# Interface mutations in a minibinder against a RelE/ParE family toxin

The target is a RelE/ParE family toxin from a type II toxin-antitoxin system of Hyphomicrobiales.

Target sequence: MECRIVFHAKAEAELEQLYEDIAERASPAVAWNFVVGIRDHCLGLSTFPQRGTERVEIMPGLRIIGYRRAVSIVFAVDGERVLILGIFYAGRNITPELLEERL

Starting design, an 81-residue minibinder: HLSRREREERRRELEEILPLVEEVYRRYKAGTLPPEEESYYLVLIHAVAGGDPDVDYEAMSFEEILIYHYGKIRRQLAALQ

The two are predicted to dock like this:
Amino acid sequence: MECRIVFHAKAEAELEQLYEDIAERASPAVAWNFVVGIRDHCLGLSTFPQRGTERVEIMPGLRIIGYRRAVSIVFAVDGERVLILGIFYAGRNITPELLEERL
Amino acid sequence: HLSRREREERRRELEEILPLVEEVYRRYKAGTLPPEEESYYLVLIHAVAGGDPDVDYEAMSFEEILIYHYGKIRRQLAALQ
């Protein structure tokens, strides 16, 4: 079964910030390519939504996958839908408080 | 196929990131790299060097990833000479 991938508005904002961080230190083209790589990685969840580690200690049904050991992608599977809840890097904490407002 | 302008921009990107990789490695080996900075530098280095879809970075240590990218960046620069 294929799932539809939906990005929460806050996850989109986090991707935008990541783009800006990379573009400042390298270039817009480099930043764009990296962010597209993350989006493609997320789209791969459409056929394998049970990837990564379920983090029930944060919230039931919450899962995390890594991207190149540098970025954490937090998502939840809701029926035929995968909701991308957050994109975290640079030692940022993933907390229930932060994620509960996105469900 | 890169245009002449695109090749020059690529060369500059790689030339600028290579000293950073060297410095990050030195700090890591000296024990002066805060662990929270590791993912920040990996983001930049992955972004500039490009990832390989066949490599399982999640199974590699930070040091292994740095060494891998250092070699990759050097090969990319050589190919642009």

The site on the target combines a helical surface, where nonpolar I22 and F34 lie near R25 and S27, with the strand and loop segments G66–V71 and Y89–G91. The starting binder meets it mainly through helix 2 and the following loop. All structures and binding effects described here are computed rather than measured.

## 1. H46M and G51Y

Together, H46M and G51Y likely make the binder far looser than the starting design. Binder H46, in helix 2, originally rests against target F34 and R68 and hydrogen-bonds to the R68 backbone, while G51 in the binder loop only grazes R68. The variant cannot be placed reliably on the target. Methionine cannot replace that hydrogen bond, and tyrosine may crowd the loop, but either mutation could be responsible.

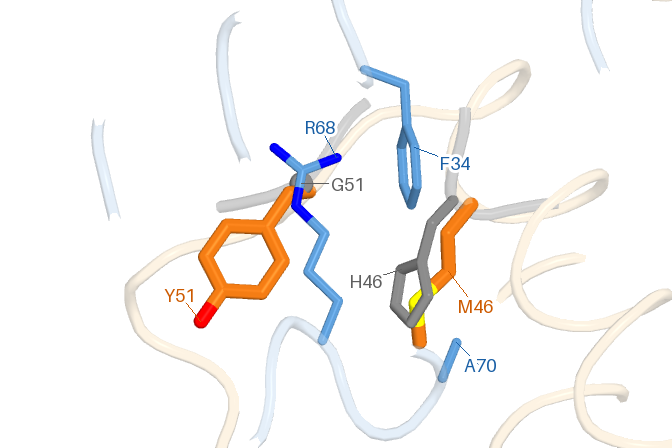
H46M and G51Y, with old side chains in gray, new ones in orange, and target F34, R68 and A70 in blue. In every panel, a dashed line is a polar contact in that particular model; some don't hold up in repeat predictions, and the text doesn't count them.

## 2. E36Q

The predicted affinity conferred by E36Q roughly equals that of the starting design. Either side chain at this helix 2 position makes only glancing contact with target A90 and G91, so the charge appears to matter little. The mutation is not kept.

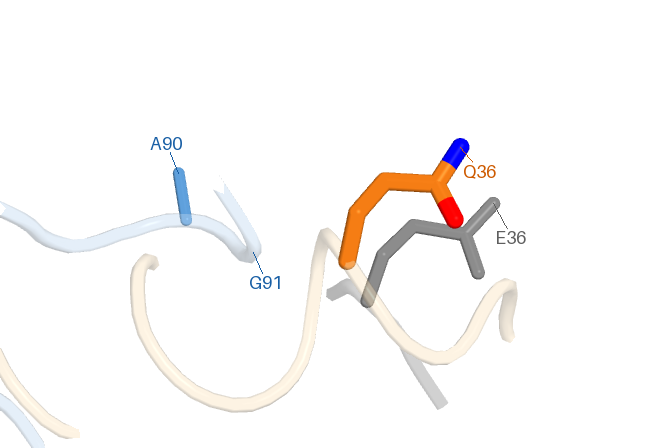
E36Q beside target A90 and G91.

## 3. A47L and G51E

Relative to the starting design, A47L with G51E makes the modelled interaction far weaker. Binder A47, in helix 2, sits against target I22 and F34, whereas loop residue G51 hardly reaches target R68. No dependable bound arrangement emerges for the variant. Leucine may be too large for the space alanine occupies, although losing the flexible glycine, as in variant 1, could also explain the result.

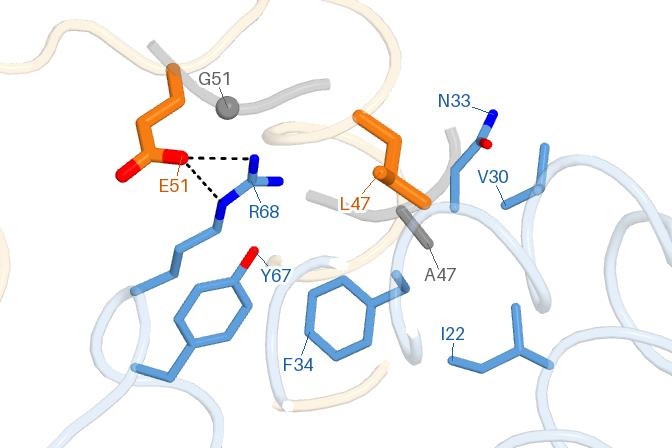
A47L and G51E among target I22, V30, F34 and R68.

## 4. E13Y and H46E

E13Y with H46E likely leaves the binder neither tighter nor looser than the starting design. In helix 1, binder position 13 trades a hydrogen bond to target S27 for packing against A26, S27 and V30. Binder E46 loses the contact with target F34 but forms a salt bridge with R68, alongside packing and a backbone hydrogen bond. Binder E58 also loses its bond to the target Y67 backbone. Gains and losses may cancel, and neither mutation is kept.

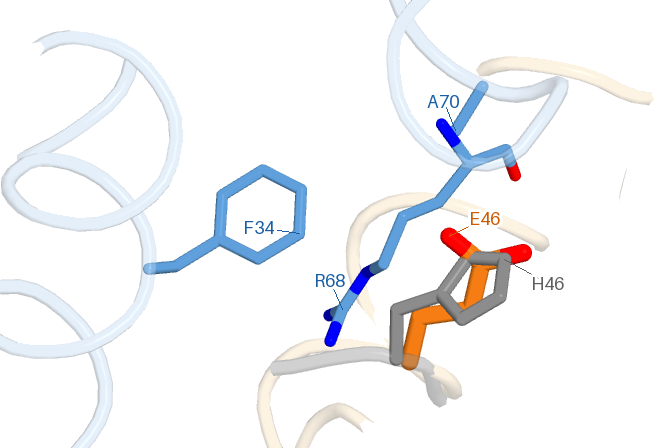
H46E with target F34, R68 and A70.

## 5. P19A

The computed affinity with P19A about matches that of the starting design. Alanine generally suits a helix better than proline, but neither residue at this helix 1 position holds a contact with the target. The starting design remains the best design so far.

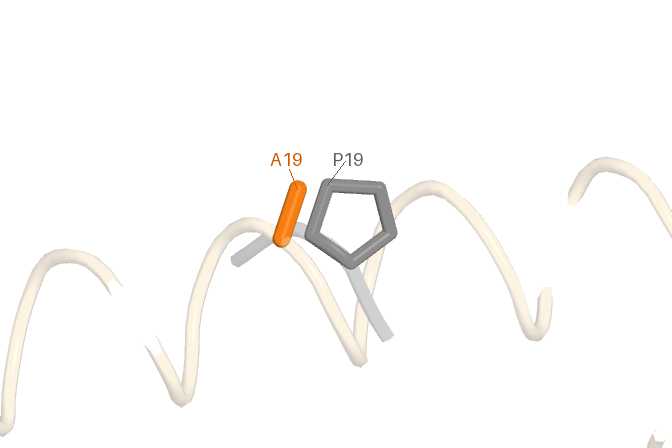
P19A, with no target residue close enough to be drawn.

## 6. S39G

Relative to the starting design, S39G makes the predicted interaction far stronger. Binder S39, in helix 2, lies against target A70 and hydrogen-bonds to the backbone of A90 and G91. Glycine instead forms a backbone-to-backbone hydrogen bond with A90. New packing appears along the helix: binder Y40 against target Y89, V43 against L18, and L44 against I22. Removing the side chain plausibly lets the helix settle closer to this nonpolar surface. S39G is carried forward.

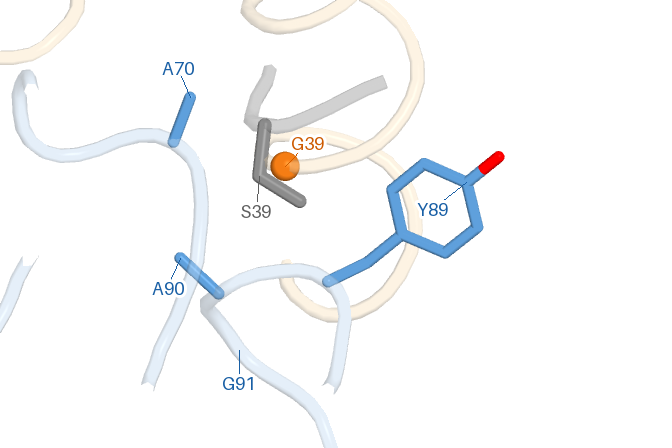
S39G with target A70, Y89, A90 and G91.

## 7. E13S and Y57L

E13S with Y57L likely gives a far looser binder than the best design so far. In helix 1, the shorter serine loses the hydrogen bond to target S27. In the binder loop, L57 still touches target R68, but it lacks the aromatic ring that can stack against arginine. Either loss may contribute.

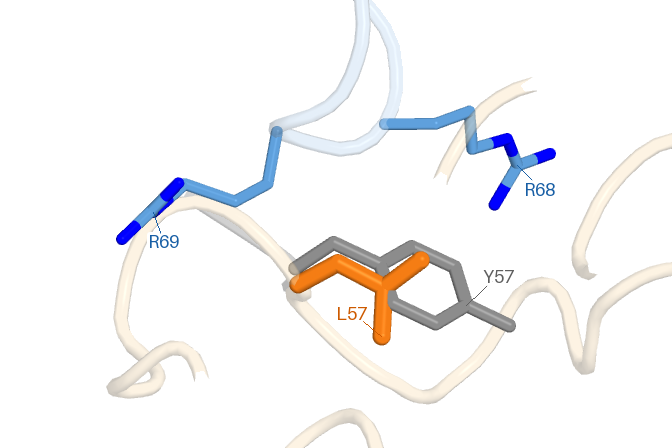
Y57L beside target R68 and R69.

## 8. Y57M

The predicted affinity conferred by Y57M trails that of the best design so far by a wide margin. Methionine keeps contact with target R68, but the backbone bond between binder G39 and target A90 disappears. This single mutation suggests that a flexible nonpolar chain cannot replace tyrosine, whose ring may engage the arginine's positive charge and help position the binder.

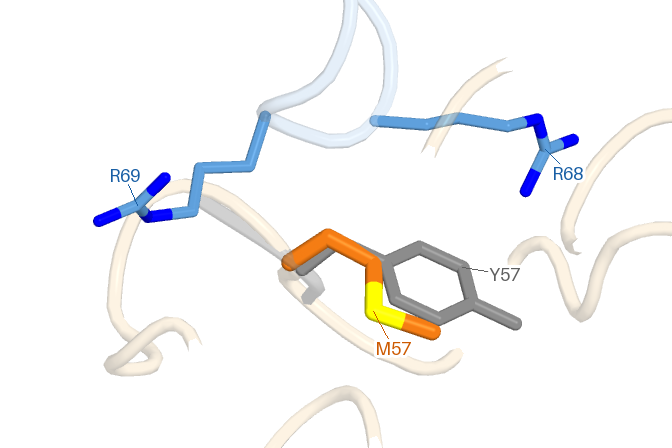
Y57M beside target R68 and R69.

## 9. L44D and Y57V

Relative to the best design so far, L44D with Y57V makes the computed interaction far weaker. Beforehand, binder L44 in helix 2 lies against target I22 and R25, and binder Y57 against R68. Afterwards, the binder's placement is too uncertain to assign contacts. Aspartate would bring a charge beside nonpolar I22, and valine removes the aromatic ring, so both mutations are plausible causes.

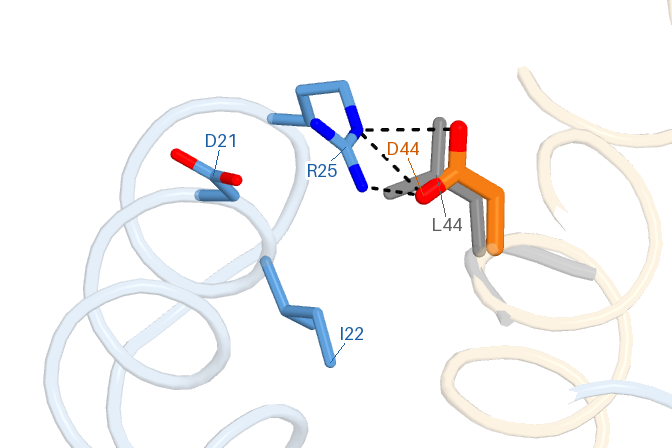
L44D with target D21, I22 and R25.

## 10. E58S and S61D

E58S and S61D together likely make the binder looser than the best design so far. Binder loop residue E58 contacts target G66 and R69 and hydrogen-bonds to the backbone of Y67, R68 and R69. Serine keeps none of these interactions, presumably because it is too short. Nearby binder D61, like the original serine, only brushes target R69 despite their opposite charges. The bond from binder G39 to target A90 is also lost.

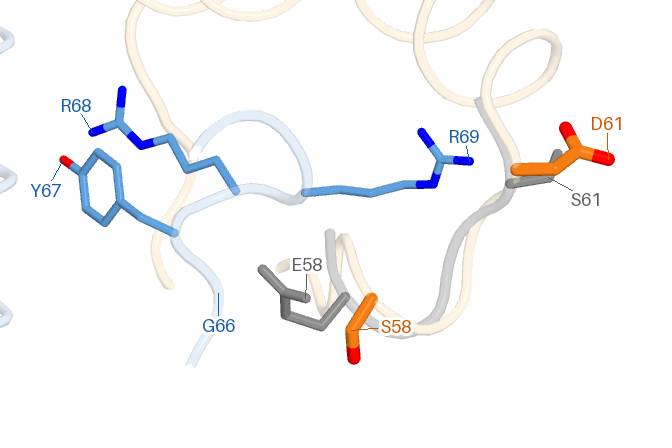
E58S and S61D along target G66, Y67, R68 and R69.

## 11. G39M and H46Q

The expected affinity with G39M and H46Q falls far below that of the best design so far. In helix 2, binder M39 touches target A70 and A90 but loses the backbone bond to A90. Binder Q46 preserves the interactions with target R68 while giving up F34. The packing that binder Y40, V43 and L44 gained with S39G vanishes, suggesting that methionine holds the helix away, although H46Q may share responsibility.

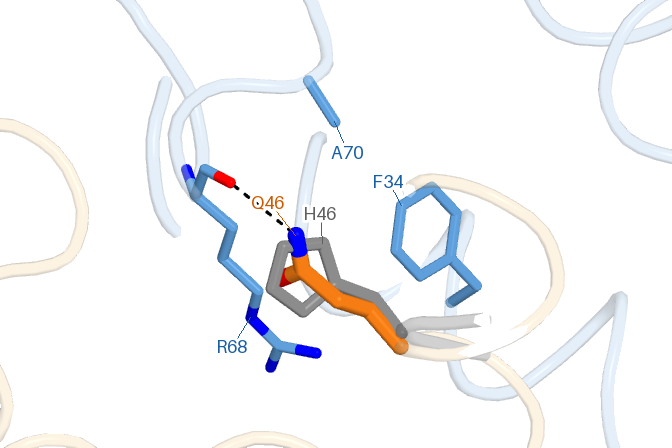
H46Q with target F34, R68 and A70.

## 12. H69Q

Relative to the best design so far, H69Q makes the predicted interaction stronger. Neither histidine nor glutamine at this position in binder helix 3 has a lasting contact with the target, so the contacts do not explain the gain. H69Q is carried forward with S39G.

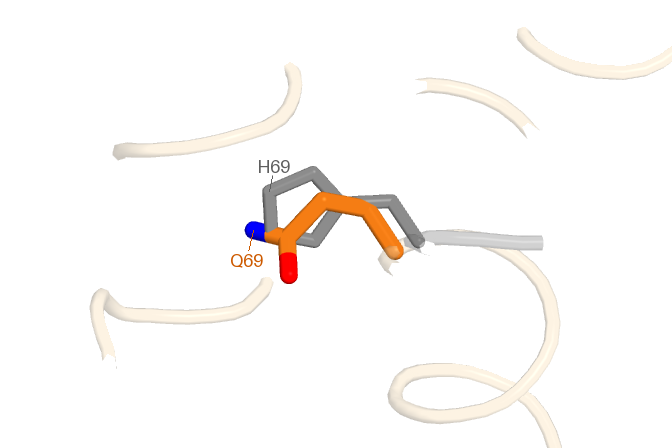
H69Q, with no target residue near enough to appear.

## 13. G39L

G39L likely makes the binder looser than the best design so far. In that design, binder G39 only skims target A70, Y89 and A90. Leucine rests against A90, but binder Y40 loses its packing with target Y89, and binder L44 with target I22. As with serine and methionine, a side chain here seems to gain local contact at the expense of the fit along helix 2.

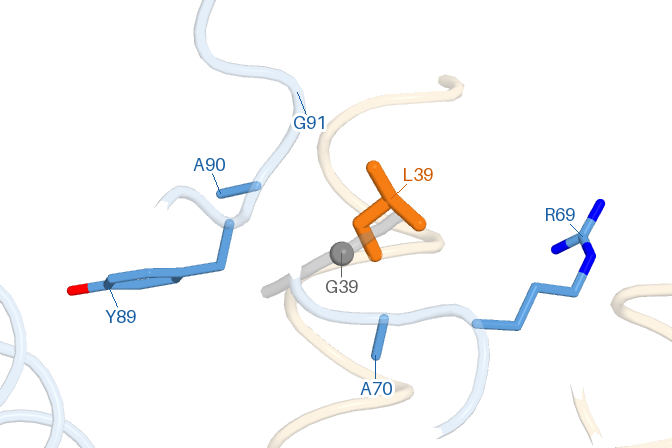
G39L with target R69, A70, Y89, A90 and G91.

## 14. E13L and E58N

The predicted affinity conferred by E13L with E58N exceeds that of the best design so far. In helix 1, binder position 13 exchanges its hydrogen bond to target S27 for nonpolar contact with A26. In the loop, binder N58 stays against target G66 and hydrogen-bonds to the G66 and R69 backbone, giving up glutamate's bonds to Y67 and R68 and its packing against R69.

An amide can both donate and accept hydrogen bonds, which may suit this stretch of backbone. Neither mutation is tested alone, so the gain belongs to the pair, and both are carried forward.

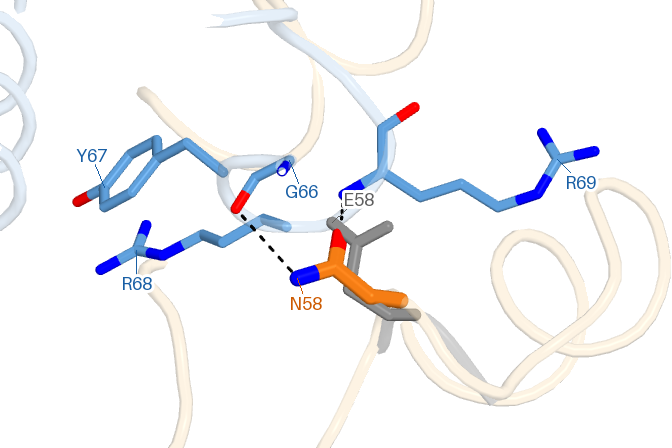
E58N along target G66, Y67, R68 and R69.

## 15. Y68M

Relative to the best design so far, Y68M leaves the modelled interaction about as strong. This position in binder helix 3 makes no persistent target contact with either side chain, which may explain its tolerance. The mutation is not kept.

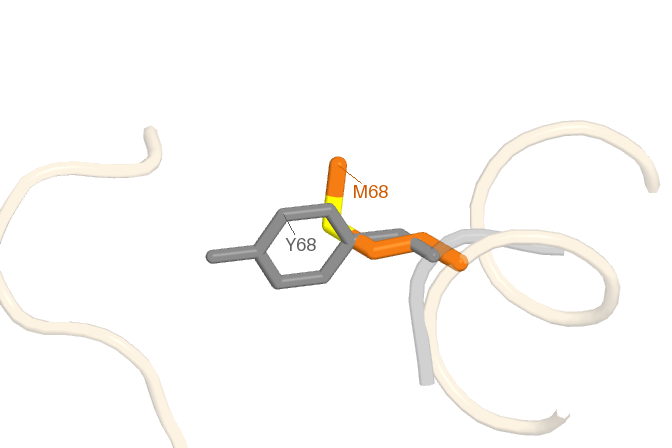
Y68M, with no target residue within drawing distance.

## 16. L20W and V48F

L20W with V48F likely yields a looser binder than the best design so far. Binder position 20, in helix 1, remains at the fringe of target R25. In helix 2, V48 scarcely reaches target A26 and V30, whereas F48 lies against A26. The contacts do not explain the decline, though the larger rings may be hard to accommodate. Neither mutation is kept.

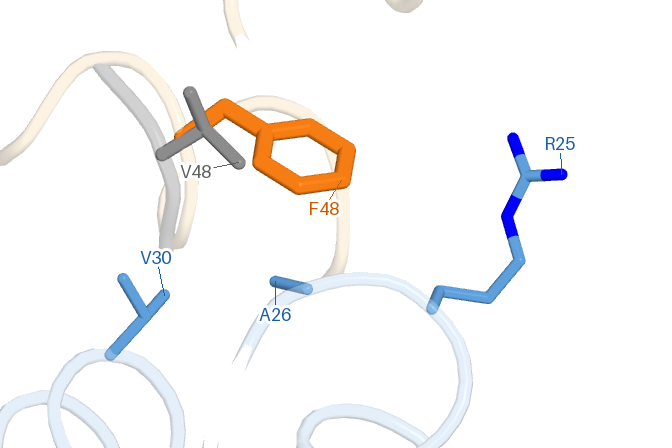
V48F with target R25, A26 and V30.

## The best design and what the target favors

The best design overall carries E13L, S39G, E58N and H69Q. It is predicted to bind far more tightly than the starting design, with a confidently modelled interface.

Final sequence: HLSRREREERRRLLEEILPLVEEVYRRYKAGTLPPEEEGYYLVLIHAVAGGDPDVDYNAMSFEEILIYQYGKIRRQLAALQ

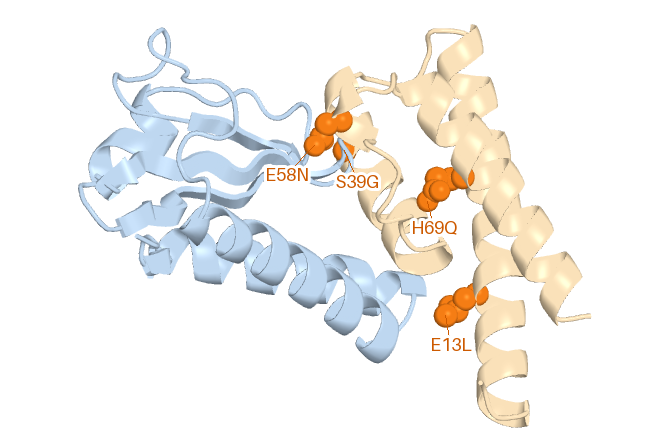
The final complex, with the target in pale blue, the binder in pale orange, and side chains that differ from the start as orange spheres.

The predictions favor a binder whose helix 2 fits closely against the target. Glycine at binder position 39 appears to allow this approach beside target A90. Nonpolar V43, L44 and A47 on the binder cover the patch around target I22 and F34, while binder Y40 hydrogen-bonds to target R25 and rests against Y89.

Along target G66–A70, the predictions favor aromatic Y57 on the binder against R68, and hydrogen bonds to the target backbone from binder H46 and N58. N58 is favored in combination with L13, which meets target A26. Binder E38 forms a salt bridge with target R69, which binder L42, M60 and I65 also contact, though these positions are untested. Binder Q69 is preferred without any steady target contact.

The predictions argue against adding a side chain at binder position 39 or replacing Y57 with an aliphatic residue. From paired mutations only, they also discourage aspartate at 44, serine at 58, replacement of G51, and added bulk at 20, 47 or 48.